# Shaping a nanobody against a putative peroxiredoxin

The target is a putative peroxiredoxin: MATIKVGDAAPQGTFNYVPYSPELESGAACGIPVKLNIDEWKGKKVVLISVPGAFTPTCHVNHIPPYLEKFEEFKAKGVDVIAVLAANDAFVMSGWGRFLGFKDKILALSDTGAEWSKALGLTVDLSAVGFGTRTARYAIVLDDLKVKYLGVEPERGVTVSGAEAVLAAL

The starting nanobody, numbered sequentially along its chain: QVQLQESGGGLVQPGGSLRLSCAASGFTFSDYAMSWVRQAPGEGREWVSSISEDGGSTYYADSVKGRFTIARDNVKNTLYLLMDSLKSDDTAVYYCARLPKYGSEISWGQGTQVTVSS

Co-folded model of the target and the binder:
């Protein structure tokens, strides 16, 4: 159950990621992970989508591609940053973002250890099936680091955390 | 206390039409975006359609585009789903959902059964 609500300030935290560069597209280079501190999003409208895992069926097929397809609609609604979070490491997230075609449009961030999502009360323990601690499936909109939307999936499927539901509510 | 009450479901033959309604009370309906979500037996929930608070933006799943129309009446506090050209794959319980805003969680209705069968 989430411990954060619309109107709350986003908790402090950092994410790990590999910055996009065209050289990574060849597949011969991996890049170097760096940190992103959430304070870098002060004054910005940010859409964050968290998924239980990169390359997993629902995340890969149903949940994330529509955010890329509708990227320009999000920009027209004043969104400065779209980012995808998962507990996978930054190299896995970088590879997944390249496979999905994120380029410089959508950030693929590692919520390493699901630590940021844990501060929101939005983790799931999948250790019994060999996945470890993962994030729940959710979408959150931050405006100047304050929560403006929180859509957590109540069960299997993409509904309130999907691109279209978020766009309707922006 | 938020209340969402769906109605208009039923048994219909393939190619038929139904109009679902969702009566809303307990909140300012015109302040919230709304969705229709469906669930077939044994499946996860599947998003069907969403509409912005003023009705100016509408969105549809690929599986229903051209066949379903979402609408809202902010005077009567009612959400609609007009379903045309129904197929057996449309058989499901259809839920009305109020999307989160103002520190709130999503609110779901009780659902209405749509069965498309010869």
């Amino acid at each position: 159950m989430a411990t954060i609500k619309v109107g709350d300030a986003a908790p402090q935290g950092t994410f790990n990621y590999v910055p996009y560069s065209p050289e990574l597209e060849s597949g011969a280079a991996c890049g170097i992970p760096v940190k992103l501190n959430i304070d870098e999003w002060k004054g910005k409208k940010v859409v964050l989508i968290s998924v239980p895992g990169a390359f997993t069926p629902t995340c890969h097929v149903n949940h994330i591609p529509p955010y890329l397809e509708k990227f320009e609609e999000f920009k027209a609604k004043g969104v400065d940053v779209i980012a995808v979070l998962a507990a996978n490491d930054a190299f896995v997230m970088s590879g997944w973002g390249r496979f999905l075609g994120f380029k410089d449009k959508i950030l693929a961030l590692s919520d390493t250890g699901a630590e940021w999502s844990k501060a929101l009360g939005l983790t799931v323990d999948l250790s019994a099936v060999g996945f470890g601690t993962r994030t729940a499936r959710y979408a959150i909109v931050l405006d100047d680091l304050k929560v403006k939307y929180l859509g957590v999936e109540p069960e299997r499927g993409v509904t309130v955390s999907g691109a279209e539901a978020v766009l309707a509510a922006l | 206390q938020v209340q969402l009450q769906e109605s208009g479901g039923g048994l219909v033959q393939p190619g038929g039409s139904l109009r679902l309604s969702c009566a809303a009370s307990g909140f300012t309906f015109s302040d919230y975006a709304m969705s229709w979500v469906r669930q077939a037996p044994g499946e996860g929930r599947e998003w069907v359609s969403s509409i912005s608070e003023d009705g100016g933006s509408t969105y549809y799943a690929d599986s229903v585009k051209g066949r379903f129309t979402i609408a809202r009446d902010n005077v009567k506090n009612t959400l609609y789903l007009l379903m045309d050209s129904l197929k057996s794959d449309d058989t499901a319980v259809y839920y009305c959902a109020r999307l989160p805003k103002y520190g709130s969680e999503i609110s779901w209705g009780q659902g209405t059964q749509v069965t498309v069968s010869s």

Every gain, loss and tie described here, like every structure, is computed rather than measured.

## The CDRs and the target helix around Ala168

Trial 1. Does putting histidine in place of Tyr59 and tyrosine in place of Pro100 disrupt the nanobody's association with the target?

Prediction: yes, severely. In the starting design, Tyr59 in CDR2 rests against the target's helical Glu164, Leu167 and Ala168, while Pro100 in CDR3 meets target Tyr149 on a strand. The variant cannot be placed reliably on the target, and either replacement could be responsible.

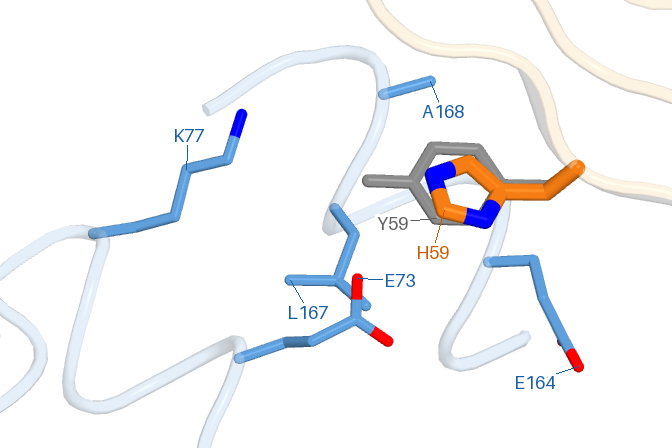
Histidine in place of Tyr59, overlaid on the earlier pose near target Glu164, Leu167 and Ala168, with the old side chain gray, the new one orange and target residues blue. Each close-up shows one of several predicted models, with close polar atoms joined by dashes; a bond that most other predictions lack is treated as absent in the text.

Trial 2. What's the verdict on glutamate in place of Ser35 and tryptophan in place of Ser52?

Prediction: unfavourable, with much weaker binding. Ser35 in CDR1 only grazes target Ala165, as Ser52 in CDR2 does target Ala168. No dependable binding arrangement emerges, perhaps because added charge or bulk fits poorly beside these small, nonpolar residues.

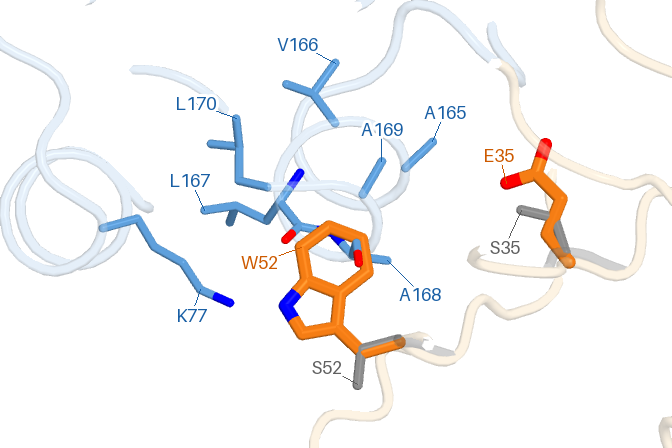
Glutamate in place of Ser35 and tryptophan in place of Ser52, overlaid on the earlier pose near target Ala165 and Ala168.

Trial 3. Does phenylalanine in place of Ser35 improve binding?

Prediction: no, it makes binding far worse. Serine sits lightly against target Ala165, whereas the phenylalanine variant has no convincing position on the target. A rigid aromatic ring may be too much for this space.

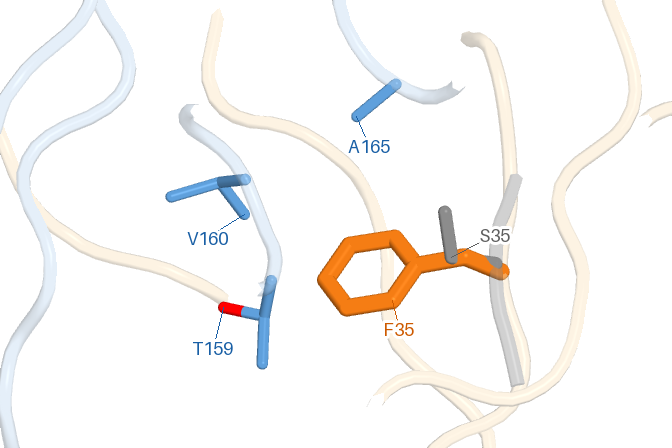
Phenylalanine in place of Ser35, with target Thr159, Val160 and Ala165.

Trial 4. Does methionine in place of Ser35 disrupt association?

Prediction: no, association is essentially unaffected. Methionine reaches target Thr159 and Val160, and the binder's Tyr59 gains packing and a hydrogen bond with target Glu73. A flexible chain seems to fit where a ring does not, but the extra contacts bring no clear advantage. The starting design remains the current lead.

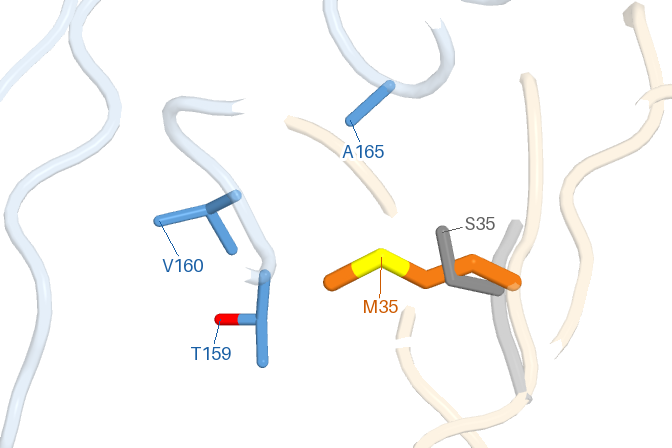
Methionine in place of Ser35, with target Thr159, Val160 and Ala165.

## The CDRs and the patch around target Val6 and Lys148

Trial 5. What's the verdict on leucine in place of Tyr102?

Prediction: favourable, as binding improves. This CDR3 tyrosine only brushes target Val6, while leucine settles against it. Two branched, hydrophobic side chains are a natural match, which plausibly explains the gain. This variant becomes the current lead.

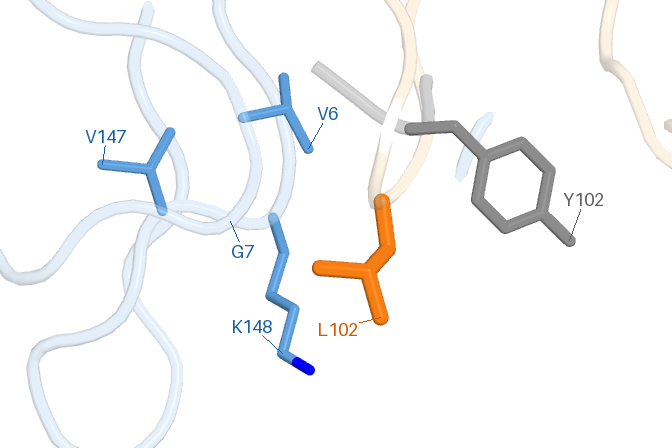
Leucine in place of Tyr102, with target Val6 and Lys148.

Trial 6. Does glycine in place of Lys101 improve binding?

Prediction: no, binding is much worse. Lys101 in CDR3 makes only glancing contact with target Val6 and Lys148, yet the variant yields no trustworthy complex. Such light contacts do not explain the loss. Glycine frees the backbone, which may unsettle the loop in this particular sequence.

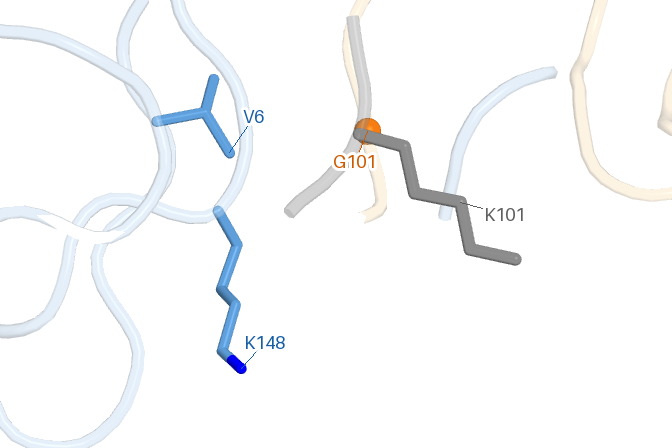
Glycine in place of Lys101, with target Val6 and Lys148.

Trial 7. Do tyrosine in place of Glu53 and glycine in place of Ser104 disrupt association?

Prediction: no, association is promoted. Position 53 in CDR2 skims target Ala168 both before and after, and position 104 in CDR3 gives up its faint contact with target Val6. The contacts offer no explanation, and neither replacement can be credited alone. Both join Leu102 in the current lead.

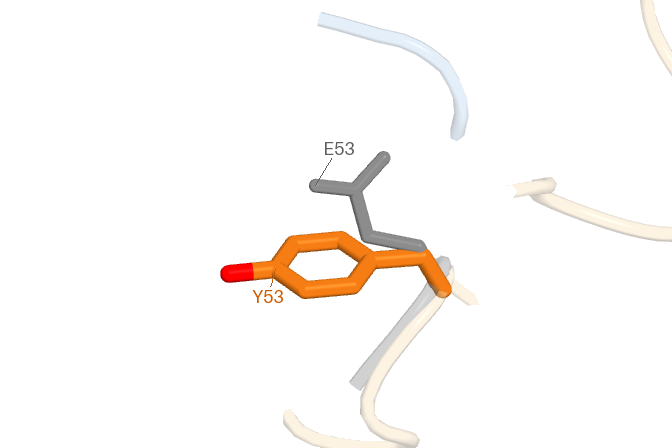
Tyrosine in place of Glu53, with no target residue close enough to draw.

Trial 8. What's the verdict on glycine in place of both Pro100 and Lys101?

Prediction: unfavourable, with far weaker binding. In the current lead, Pro100 lies against target Tyr149 and Leu150, and Lys101 just reaches target Val6 and Lys148. With two glycines, the binder's placement becomes uncertain. Removing proline's ring takes away both a packing surface and a backbone restraint, so the loop may become too loose.

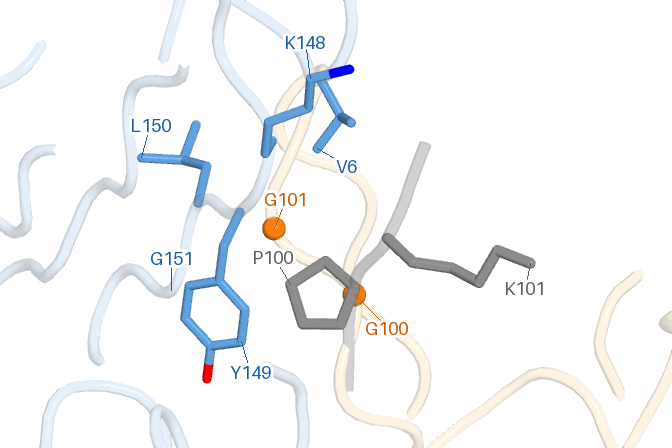
Glycine in place of Pro100 and Lys101, overlaid on the earlier pose near target Lys148, Tyr149 and Leu150.

Trial 9. Do glycine in place of Ser35 and alanine in place of Pro100 improve binding?

Prediction: no, they make it far worse. Alanine keeps proline's contact with target Tyr149 but not Leu150, and Gly35 loses serine's slight touch on target Ala165. The binder's Leu99 also comes away from target Ala169. The smaller side chains appear to leave the interface less well filled.

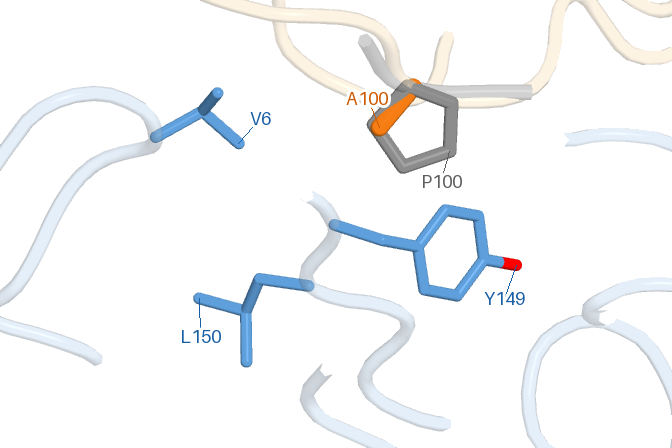
Alanine in place of Pro100, with target Val6, Tyr149 and Leu150.

Trial 10. Do lysine in place of Tyr53 and glycine in place of Lys101 disrupt association?

Prediction: no, association is promoted, and both replacements enter the current lead. The contacts do not show why. Lys53 grazes target Ala168 as tyrosine did, and Gly101 keeps only a light touch on target Lys148. Meanwhile, Leu99 and Leu102 stop packing against target Ala169 and Val6, respectively.

The same glycine fares badly in trial 6, where the binder has Glu53 and Ser104. Here it accompanies Lys53 and Gly104, suggesting that its effect depends on the rest of the sequence.

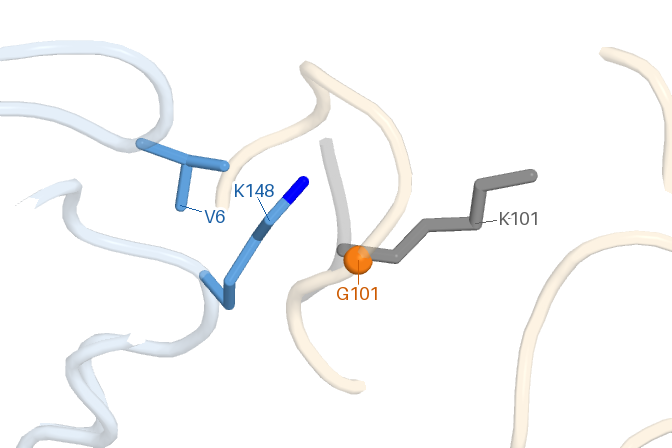
Glycine in place of Lys101, shown beside target Val6 and Lys148.

## CDR3 and the target strand at Tyr149

Trial 11. What's the verdict on isoleucine in place of Pro100?

Prediction: unfavourable, with much weaker binding. Isoleucine keeps target Tyr149 but trades Leu150 for Val6, and the binder's Ile106 picks up target Gly151. However, the binder's Glu105 loses its packing against target Lys5 and Val6, along with its hydrogen bond to the Val6 backbone. Proline may therefore hold CDR3 in a shape that positions Glu105.

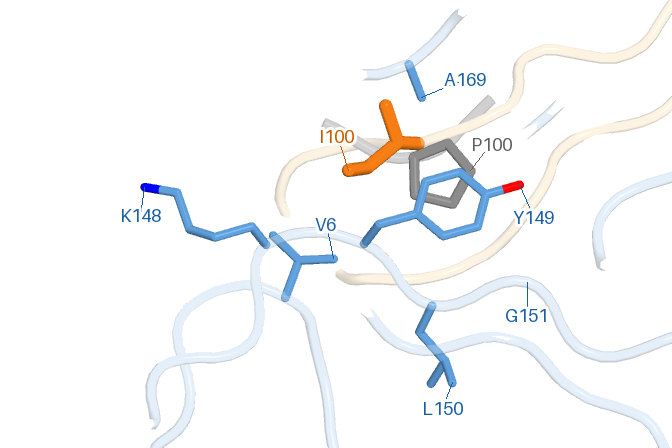
Isoleucine in place of Pro100, with target Val6, Tyr149 and Leu150.

Trial 12. Do lysine in place of Pro100 and aspartate in place of Gly104 improve binding?

Prediction: no, binding falls sharply. Where proline fits against target Tyr149 and Leu150, lysine merely brushes Lys148, Tyr149 and Ala169. Asp104 loses glycine's faint contact with target Val6. The binder's Ile106 gains target Tyr149, but Glu105 again lets go of target Lys5 and Val6, consistent with a rearranged loop.

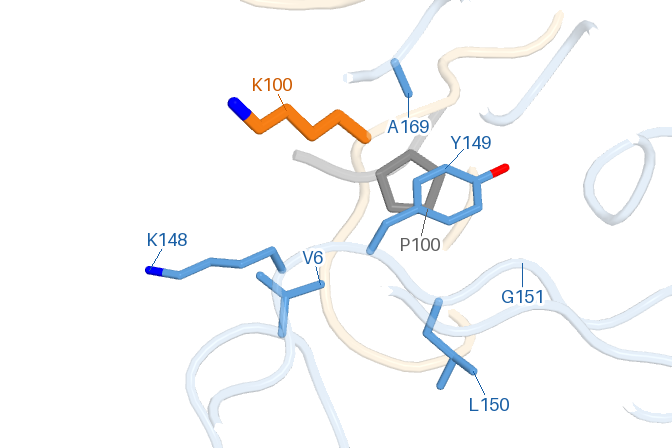
Lysine in place of Pro100, with target Lys148, Tyr149 and Ala169.

## Across the target's helix, strand and loops

Trial 13. Does tryptophan in place of both Ala33 and Ile106 disrupt association?

Prediction: yes, badly. Ala33 in CDR1 nestles against target Ala168 and Ala169, and Ile106 in CDR3 against target Val160. The variant has no reliable docked structure. Both sites already make close contact, so a large indole ring could crowd either one.

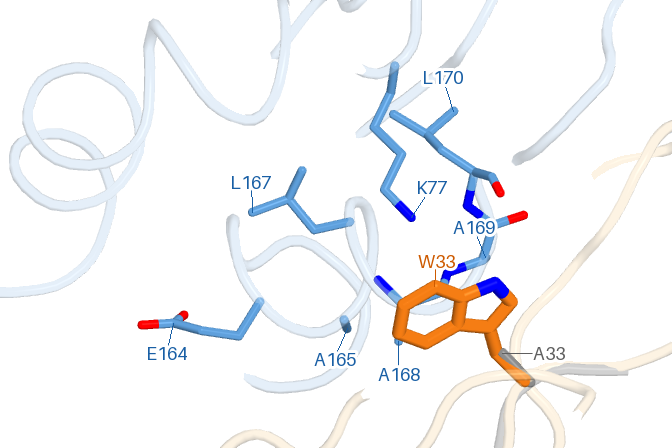
Tryptophan in place of Ala33, overlaid on the earlier pose near target Ala168 and Ala169.

Trial 14. What's the verdict on aspartate in place of Ser52 and histidine in place of Pro100?

Prediction: unfavourable, with far weaker binding. Asp52 sits more firmly on target Ala168 than serine does. His100 retains target Tyr149 and Leu150, adds Val6 and hydrogen-bonds to the Leu150 backbone, while Ile106 gains target Gly151. Yet Glu105 again loses its hold on target Lys5 and Val6. That loss, or the cost of shielding polar groups from water, may outweigh the additions.

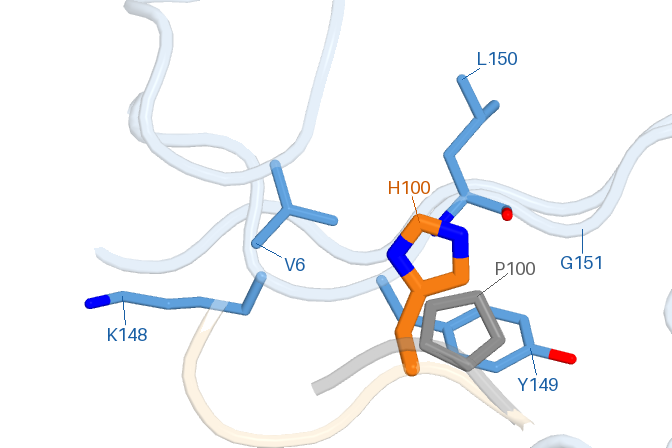
Histidine in place of Pro100, with target Val6, Tyr149 and Leu150.

Trial 15. Do methionine in place of Leu99 and valine in place of Pro100 improve binding?

Prediction: no, they make it much worse. Leu99 in CDR3 covers target Val160 and Ala165, while Pro100 covers target Tyr149 and Leu150. Both replacements are hydrophobic, but no credible complex results, suggesting that shape matters here as well as greasiness.

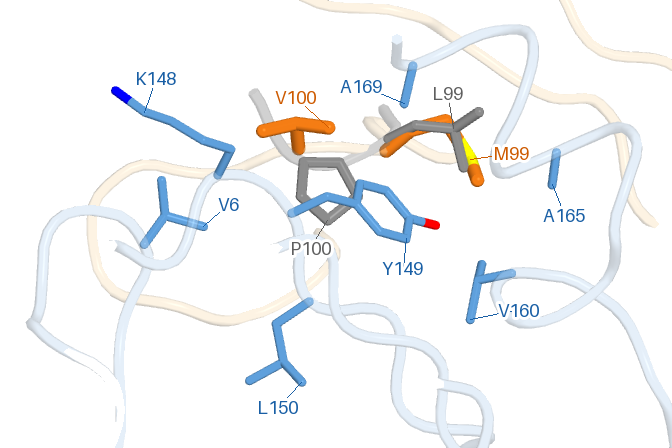
Methionine in place of Leu99 and valine in place of Pro100, with target Tyr149, Leu150, Val160 and Ala165.

Trial 16. Does histidine in place of Ala33 disrupt association?

Prediction: yes, severely. Alanine's methyl group fits against target Ala168 and Ala169, and this single replacement leaves the binder without a well-defined position. There is probably too little room for a polar ring so close to the helix.

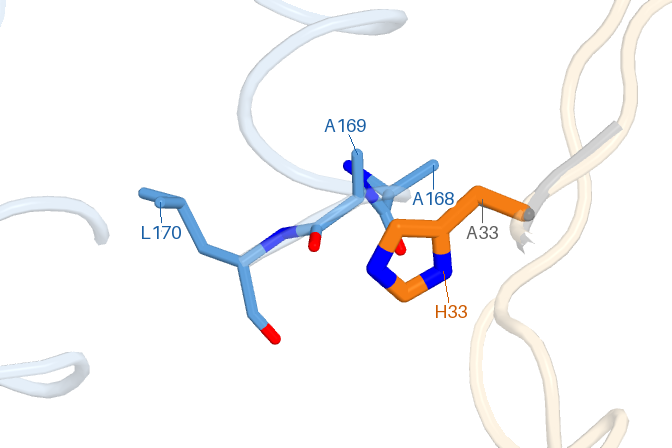
Histidine in place of Ala33, overlaid on the earlier pose near target Ala168, Ala169 and Leu170.

Trial 17. What's the verdict on phenylalanine in place of Tyr59 and leucine in place of Pro100?

Prediction: unfavourable, with binding greatly reduced. In the current lead, Tyr59 lies on target Glu164, Leu167 and Ala168 and hydrogen-bonds to Glu73. Phenylalanine lacks the hydroxyl for that bond, and leucine lacks proline's constraint beside target Tyr149 and Leu150. The variant's placement is unreliable, and the two effects cannot be separated.

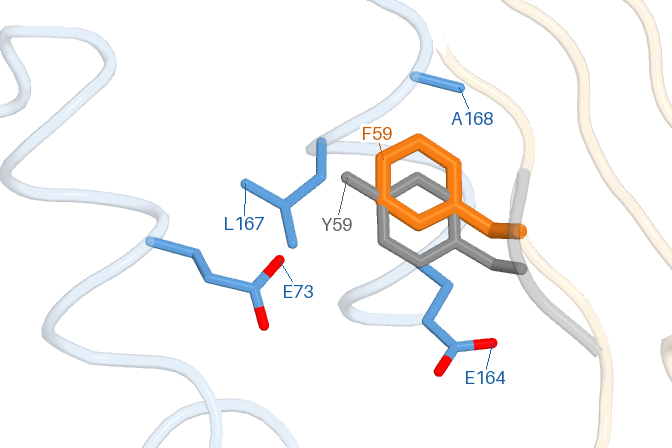
Phenylalanine in place of Tyr59, with target Glu73, Glu164, Leu167 and Ala168.

Trial 18. Does leucine in place of Gly104 improve binding?

Prediction: no, it makes binding far worse. Both residues only skim target Val6, so the contacts leave this unexplained. CDR3 may need a backbone turn here that glycine makes more easily than leucine.

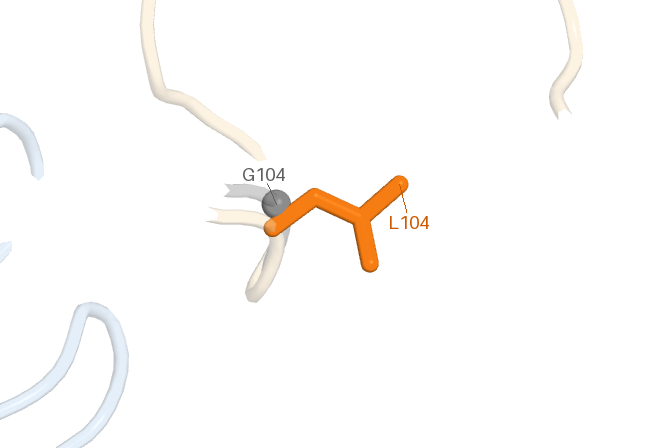
Leucine in place of Gly104, with no target residue close enough to draw.

## The whole interface

The best design is the one from trial 10, predicted to bind far better than the start. It carries lysine in place of Glu53, glycine in place of Lys101, leucine in place of Tyr102 and glycine in place of Ser104.

Its sequence: QVQLQESGGGLVQPGGSLRLSCAASGFTFSDYAMSWVRQAPGEGREWVSSISKDGGSTYYADSVKGRFTIARDNVKNTLYLLMDSLKSDDTAVYYCARLPGLGGEISWGQGTQVTVSS

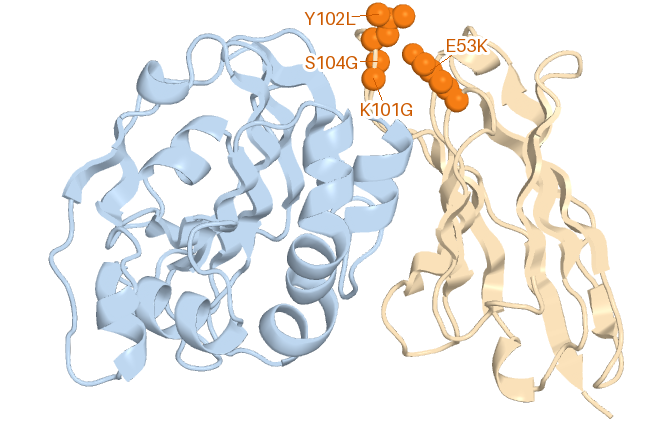
The final complex, with the target pale blue, the binder pale orange and side chains that differ from the start as orange spheres.

Along the target's helix, the predictions favour a small side chain at binder position 33, against target Ala168 and Ala169. They also favour keeping Tyr59, whose ring covers the helix while its hydroxyl reaches target Glu73, although it is never replaced alone. Position 35 accepts serine or flexible methionine.

In CDR3, they favour proline at position 100, against target Tyr149 and Leu150. Every variant without it fares far worse, though only isoleucine is tested alone. Hydrophobic Leu99 and Ile106 meet target Val160, and Glu105 holds target Lys5 and Val6. Glycines at 101 and 104 are favoured in the final combination with Lys53 and Leu102.

The framework, unchanged throughout, supplies the rest of the modelled interface. Arg45 forms a salt bridge and Gln39 a hydrogen bond with target Glu155, while the backbones of Gly42 and Arg45 hydrogen-bond to target Arg156. Val37, Trp47 and Trp108 provide nonpolar surface against target Pro154, Thr159, Val160 and Glu164.

The predictions argue against rings at binder positions 33 and 35, leucine at 104, and giving up Pro100, even when its replacement touches more of the target.